# Recognition of a helix-turn-helix protein by a minibinder

The target was a helix-turn-helix domain-containing protein from Negativicutes, possibly a single domain of it. Its binding site comprised a short helical stretch, the flanking loops and the acidic end of the chain.

Target sequence: MKFTDVMTTKEAAAIWGRSQVGIKQLCTGLQGRPPRLIVDVECRKSGGTWLVTKAGMTRLYGEPEE

Starting binder, 93 residues: SLKEKKEKKFKKLVSKLYEEYKKYFEKEIKKAKSKKERKKLKNQLNHVKDFAELVREYPKEGIIEEFYKEWEQENNKKLIEFGKRVKKIKRAQ

Here is the predicted structure of the unmutated complex.
Amino acid sequence: MKFTDVMTTKEAAAIWGRSQVGIKQLCTGLQGRPPRLIVDVECRKSGGTWLVTKAGMTRLYGEPEE
Amino acid sequence: SLKEKKEKKFKKLVSKLYEEYKKYFEKEIKKAKSKKERKKLKNQLNHVKDFAELVREYPKEGIIEEFYKEWEQENNKKLIEFGKRVKKIKRAQ
Repeated sequence: MKFTDVMTTKEAAAIWGRSQVGIKQLCTGLQGRPPRLIVDVECRKSGGTWLVTKAGMTRLYGEPEE
Repeated sequence: SLKEKKEKKFKKLVSKLYEEYKKYFEKEIKKAKSKKERKKLKNQLNHVKDFAELVREYPKEGIIEEFYKEWEQENNKKLIEFGKRVKKIKRAQ
């Protein structure tokens, strides 16, 4: 895994053009709904911040547009 | 229960509002004259989609406020407008 394959939810939001709040919920899930990113594989909370992988974001949203 | 009826009505009104803004952004995307402008509009549409999907499942004021604050911080006028209308619908319940 390359270092550039991991990013914050804010970075992913900018790259994929999505809401940061929305991406955070992919990591945490909602009451009664599991996360859509696989914790410890596609996302992980580190020091109070959620990190997500390029692979996880690409699986859900495809490749980002230029 | 009354609570369940209010949540169902809120979700229905927000879904209708979502369709209004979806049509607006789709029209603006067709009119966009640059790739940069089109991408900006597509990103804004994605914000509305992300919001609508979450409040359909979790219509709590905390989530609504988190999205609204994100849009204010980015100074996104059209999304702020959408958020104000959602908050008005929520307060009416």

The target presented Gly17, Arg18 and Ser19 in a loop, Gln20, Val21, Gly22 and Gln25 in a helix, Leu30, Gln31 and Arg33 in the next loop, and Glu65 and Glu66 at its tail. The binder met this surface with its second and third helices and the loop between them.

All structures and changes in binding described here were computed, not measured. Each variant was made from the best design so far, called the incumbent, and every edited residue belonged to the binder.

## 1. Tyr58 to Asp

Tyr58, in the binder's loop, lay against target Leu30 and Gln31. Replacing it with Asp left predicted affinity essentially unchanged, and the incumbent stayed. Asp58 still touched Leu30 and formed a hydrogen bond to the Gln31 backbone, which may have offset the loss of the ring.

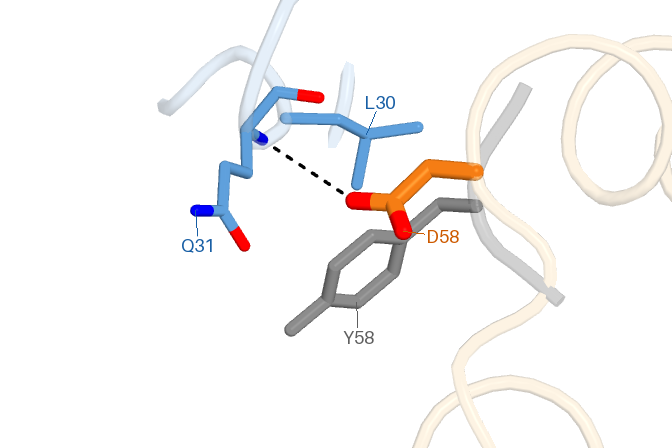
Tyr58 to Asp beside target Leu30 and Gln31, with the old side chain gray, the new one orange and target residues blue. These views use one predicted model apiece and draw its polar contacts as dashes; a bond that most other predictions lack is treated as absent in the text.

## 2. Lys9 to Glu

Lys9, in the first helix, had no persistent contact with the target. Glu here was predicted neither to stabilize nor to destabilize the complex appreciably, and was not kept. It also found no steady partner, probably explaining why the charge reversal mattered so little.

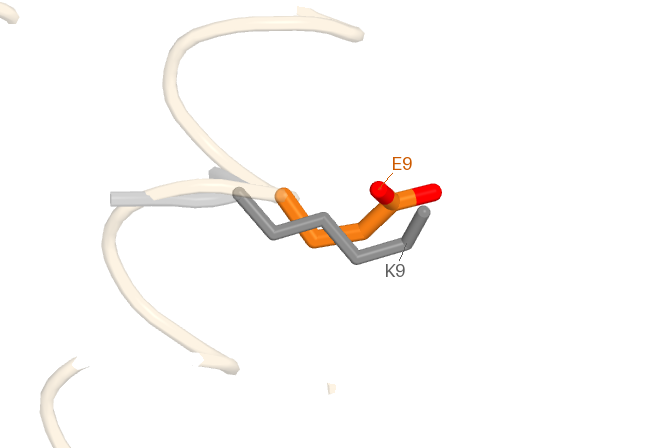
Lys9 to Glu, with no target residue near enough to be drawn.

## 3. Leu54 to Phe, Glu57 to Asp, Glu70 to Asp

In the second helix, Leu54 touched target Gln25 and Leu30, and Glu57 formed a salt bridge with target Arg33. Glu70, in the third, hydrogen-bonded to target Ser19 and the backbone of Gln20 and Val21. Enlarging the leucine and shortening both acids decreased predicted affinity sharply.

The variant could not be placed reliably on the target, so its contacts were unknown. Asp70 may have fallen short of its partners, or Phe54 may have crowded the interface.

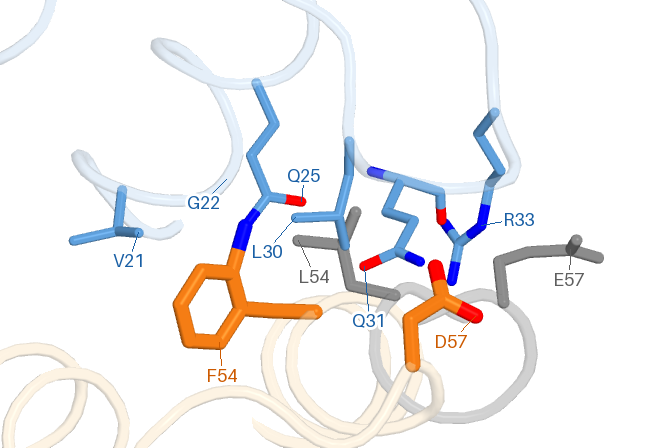
Leu54 to Phe and Glu57 to Asp near target Gln25, Leu30 and Arg33.

## 4. Lys39 to Arg, Asn46 to Glu, Asp50 to Lys

Along the second helix, Lys39 bonded to the backbone of target Glu65, while Asn46 and Asp50 held target Arg18 through a hydrogen bond and a salt bridge, respectively. Together, the edits were predicted to destabilize the complex greatly. No dependable bound structure emerged. A plausible cause was Lys50, which put a positive charge where the arginine's counter-ion had been.

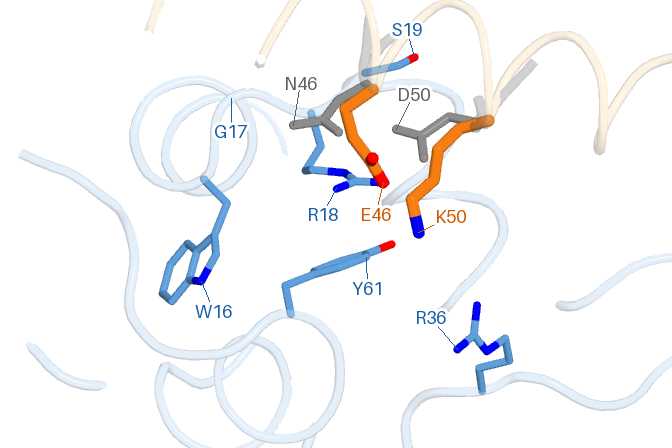
Asp50 to Lys and Asn46 to Glu, overlaid on the incumbent's pose near target Arg18 and Ser19.

## 5. Leu54 to Thr, Tyr58 to Asp, Ile63 to Leu

Leu54 and Tyr58 both rested on target Leu30, and Ile63, in the third helix, grazed target Gln25. With all three replaced, predicted affinity increased, and this variant became the incumbent.

Thr54 kept Leu30 but lost Gln25, Asp58 again bonded to the target's Gln31 backbone, and Leu63 brushed Gln25 and Leu30. Binder Asp50 and Glu57 gained packing against target Ser19 and Leu30, respectively, so smaller side chains may have let the helix settle closer. Since Asp58 alone had been neutral, the gain probably required at least one of the other edits.

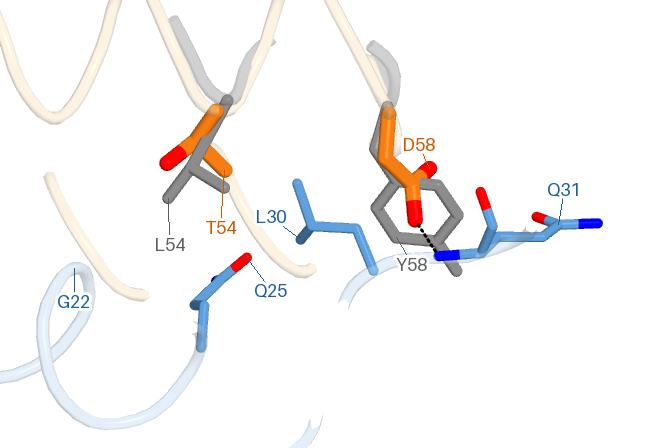
Tyr58 to Asp and Leu54 to Thr beside target Gln25, Leu30 and Gln31.

## 6. Glu70 to Leu

Glu70 sat at the start of the target helix, bonded to Ser19 and the backbone of Gln20 and Val21. Substituting Leu caused a large decrease in predicted affinity and left the binding geometry uncertain. The first turn of a helix exposes backbone NH groups that a carboxylate can cap, and leucine presumably left them unsatisfied.

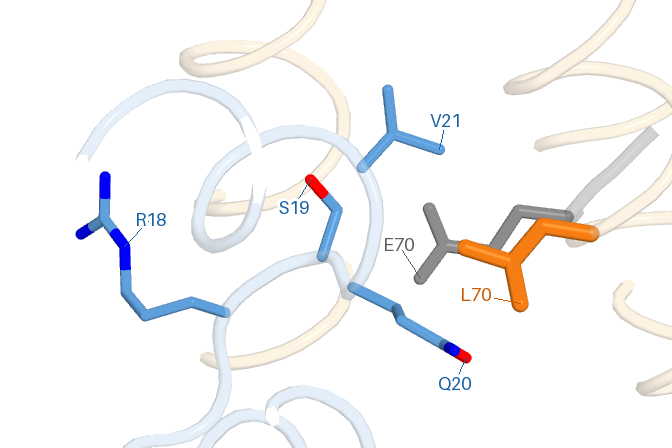
Glu70 to Leu near target Ser19, Gln20 and Val21.

## 7. Asp50 to Glu, Glu57 to Gln, Phe67 to Arg

Asp50 paired with target Arg18, Glu57 lay against target Leu30 and Arg33, and Phe67, in the third helix, covered target Ser19, Val21 and Gly22. The combined edits were predicted to destabilize the complex severely, and no clear arrangement of the chains resulted. Arg67 may have buried a charge against valine, while the longer Glu50 could have misaligned the salt bridge.

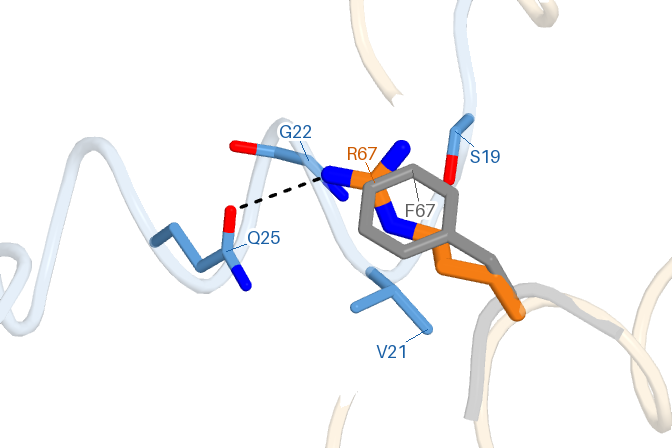
Phe67 to Arg facing target Ser19, Val21 and Gly22.

## 8. Asp50 to Ala, Asp58 to Asn, Leu63 to Phe

Besides pairing with target Arg18, Asp50 bonded to the Ser19 backbone. Asp58 engaged target Leu30 and Gln31, and Leu63 lightly touched target Gln25 and Leu30. Predicted affinity decreased steeply for this variant, whose contacts could not be assigned. Loss of the carboxylate at position 50 was a likely contributor, although the bulk of Phe63 could also have interfered.

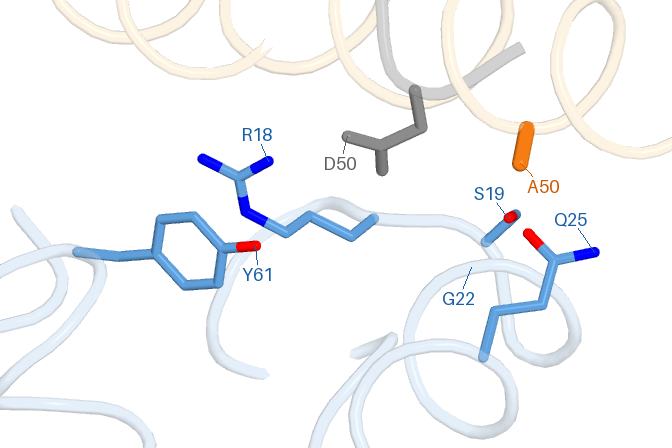
Asp50 to Ala near target Arg18, Ser19 and Gly22.

## 9. Glu57 to Ala

In the incumbent, Glu57 leaned on target Leu30 and Arg33. Trimming it to Ala made little difference to predicted affinity, and the edit was not carried forward. Ala57 retained only Leu30, suggesting that the Arg33 contact contributed little.

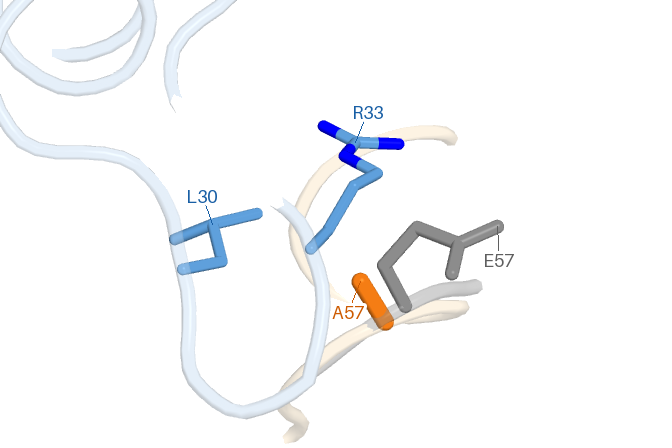
Glu57 to Ala beside target Leu30 and Arg33.

## 10. Lys35 to Ile, Lys49 to Arg, Glu70 to Asp

Lys35 and Lys49, in the second helix, made glancing contact with target Glu66 and Arg18, respectively, whereas Glu70 capped the target helix. This set of edits was predicted to destabilize the complex markedly, and gave no trustworthy structure. As in variant 3, Asp70 may have lacked the necessary reach, though it was again accompanied by other edits.

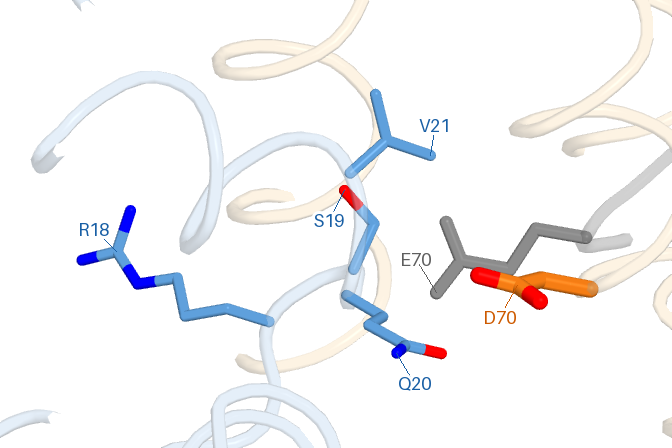
Glu70 to Asp near target Ser19, Gln20 and Val21.

## 11. Lys39 to Arg, Glu57 to Asp, Phe67 to Met

Lys39 held the target's tail, Glu57 met its Leu30 and Arg33, and Phe67 spanned its Ser19, Val21 and Gly22. A large decrease in predicted affinity followed the three edits.

Arg39 bonded to the backbone of target Ile15, Glu65 and Glu66, and Asp57 formed a salt bridge with Arg33 while losing Leu30. Met67, however, touched only Val21. Binder Glu70 lost its hold on Val21, and Asp50 its packing against Ser19. The new peripheral bonds apparently could not compensate for a loosened centre.

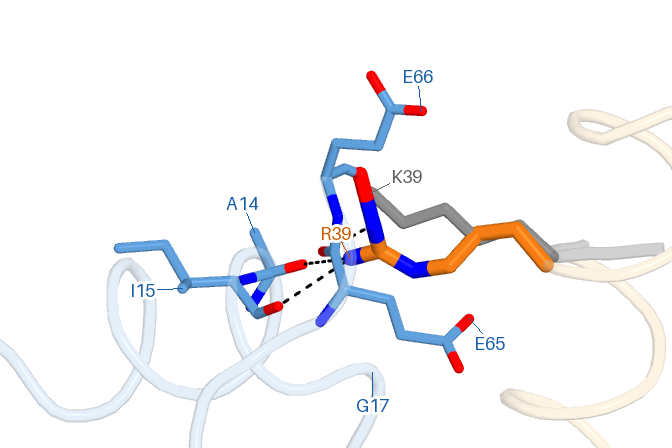
Lys39 to Arg among target Ile15, Glu65 and Glu66.

## 12. Asn43 to Asp, Asp58 to Ser, Phe67 to Met

Asn43, in the second helix, rested on target Gly17, Asp58 bonded to target Gln31, and Phe67 covered the start of the target helix. Editing all three was predicted to destabilize the complex strongly, with no well-defined interface remaining. The recurrence of Met67 suggested that a flexible chain substituted poorly for the flat ring, but its effect was not isolated.

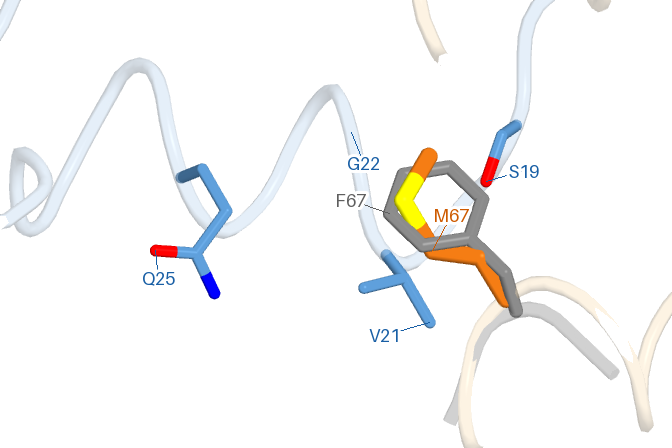
Phe67 to Met facing target Ser19, Val21 and Gly22.

## 13. Trp71 to Leu

Trp71 followed Glu70 in the third helix and made no lasting contact with the target. Leu in its place was predicted to stabilize the complex, and the variant became the incumbent.

Leu71 had no steady target partner either. Elsewhere, binder Thr54 and Asp58 gained packing against target Gln25 and Gln31, respectively. Yet Glu57 lost target Leu30, Glu70 lost its bond to the target's Val21 backbone, and Lys49 approached the like-charged target Arg18. These mixed shifts did not explain the gain, which may have arisen from altered packing within the binder.

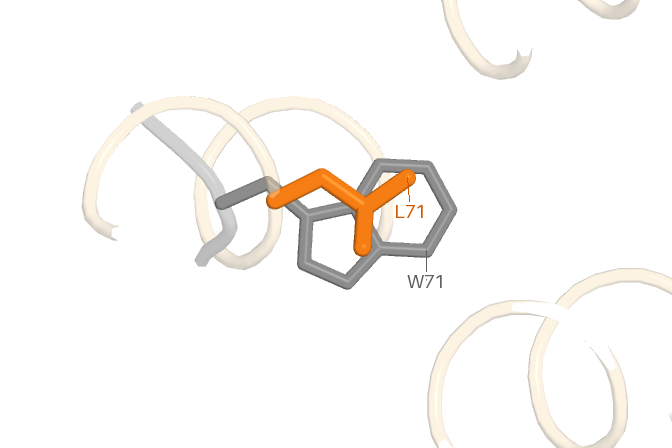
Trp71 to Leu, with no target residue close enough to show.

## 14. Asn46 to Asp

Asn46 lay against target Arg18 and hydrogen-bonded to it. On its conversion to Asp, predicted affinity decreased greatly, and the binder had no reliable placement. This was surprising, since an acid would seem to suit arginine. The amide's hydrogen-bond donor may have been needed, or a second carboxylate near binder Asp50 may have disturbed the local geometry.

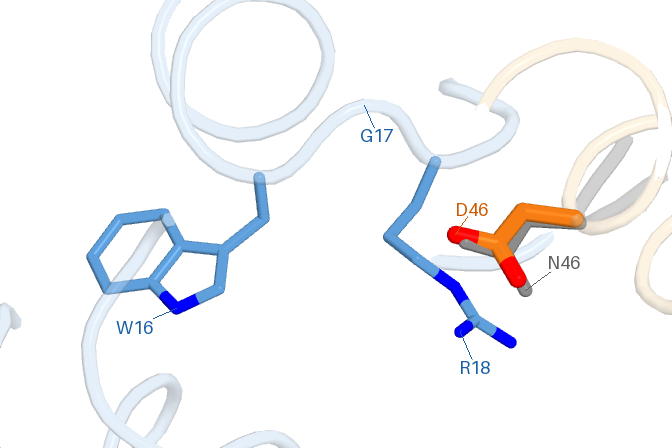
Asn46 to Asp, overlaid on the incumbent's pose beside target Trp16, Gly17 and Arg18.

## 15. Asn43 to Glu, Asn46 to Tyr, Lys49 to Val

Asn43 touched target Gly17, Asn46 bonded to target Arg18, and Lys49 sat near that arginine's positive charge. The replacements were predicted to destabilize the complex substantially, and their contacts remained unresolved. Any relief of repulsion was perhaps outweighed by forcing larger side chains against the target loop.

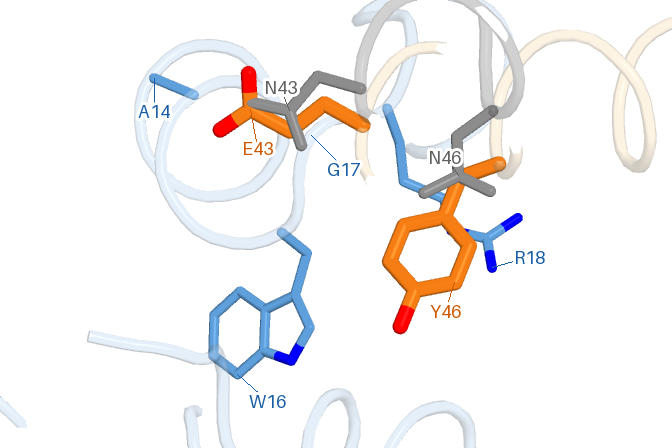
Asn46 to Tyr and Asn43 to Glu near target Trp16, Gly17 and Arg18.

## 16. Lys39 to Gln, Phe67 to Ile, Glu70 to Asp

Lys39 bonded to the backbone of target Glu65 and Glu66, while Phe67 and Glu70 shared target Ser19 and Val21. Predicted affinity decreased far below the incumbent's, and no credible complex was obtained. Removing the ring and shortening the acid probably weakened the grip on the target helix, and Gln39 also withdrew a charge from beside the acidic tail.

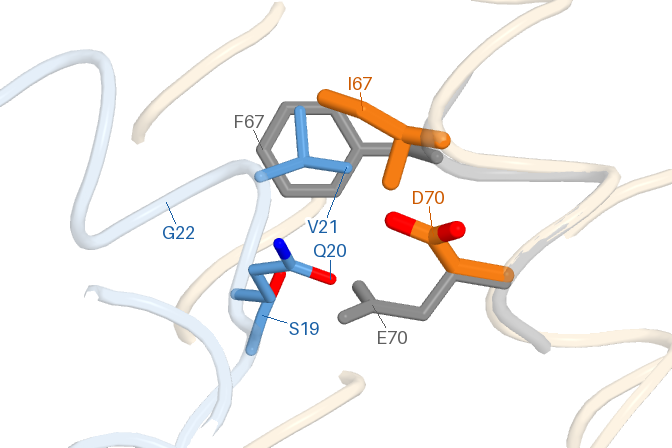
Glu70 to Asp and Phe67 to Ile, overlaid on the incumbent's pose near target Ser19, Gln20 and Val21.

## 17. Lys42 to Glu, Asn46 to Ser, Glu53 to Gln

In the second helix, Lys42 formed a salt bridge with target Glu65, Asn46 engaged target Arg18, and Glu53 had no regular target partner. These edits were predicted to destabilize the complex heavily, leaving its structure in doubt. Glu42 may have repelled Glu65, and Ser46 may have been too short to replace the amide.

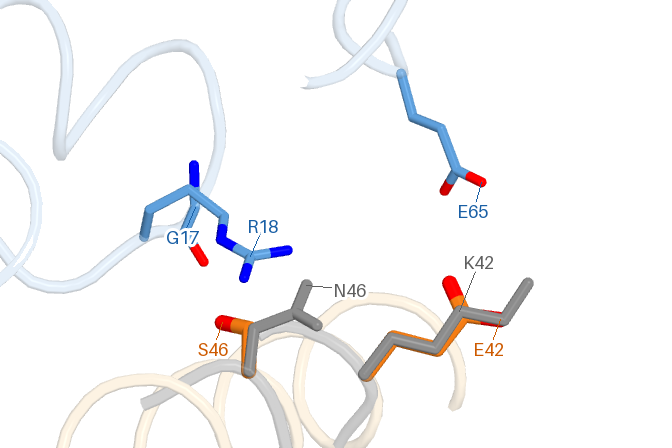
Asn46 to Ser and Lys42 to Glu, overlaid on the incumbent's pose near target Gly17, Arg18 and Glu65.

## The final design and the target's preferences

The best design was variant 13, carrying Leu54 to Thr, Tyr58 to Asp, Ile63 to Leu and Trp71 to Leu. Its predicted affinity had increased greatly over the start, and its interface was modelled with confidence.

Final binder: SLKEKKEKKFKKLVSKLYEEYKKYFEKEIKKAKSKKERKKLKNQLNHVKDFAETVREDPKEGLIEEFYKELEQENNKKLIEFGKRVKKIKRAQ

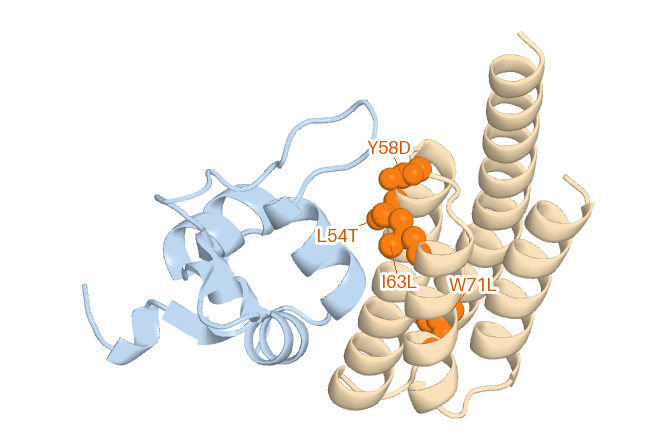
The final complex, with the target pale blue, the binder pale orange and side chains that differ from the start as orange spheres.

The predictions favored a binder centred on the target segment from Gly17 to Gly22. Single edits gave the firmest evidence for Glu70, a carboxylate capping the target helix, and Asn46, a neutral amide against target Arg18. Combined edits suggested, less directly, a short acid at position 50 for the same arginine and an aromatic ring at 67 over target Val21 and Gly22. Binder Asn43 and His47 also lined this segment, and Lys39 and Lys42 met the acidic tail, though none was tested alone.

Near target Leu30 the predictions were more permissive. They tolerated Ala57 or Asp58, and favored small polar residues at 54 and 58 in combination with Leu63. Outside the direct contacts, they preferred Leu to Trp at 71. They disfavored Leu at 70 and Asp at 46, as well as every combination that shortened Glu70, replaced Asp50 or Asn46, or removed the ring of Phe67.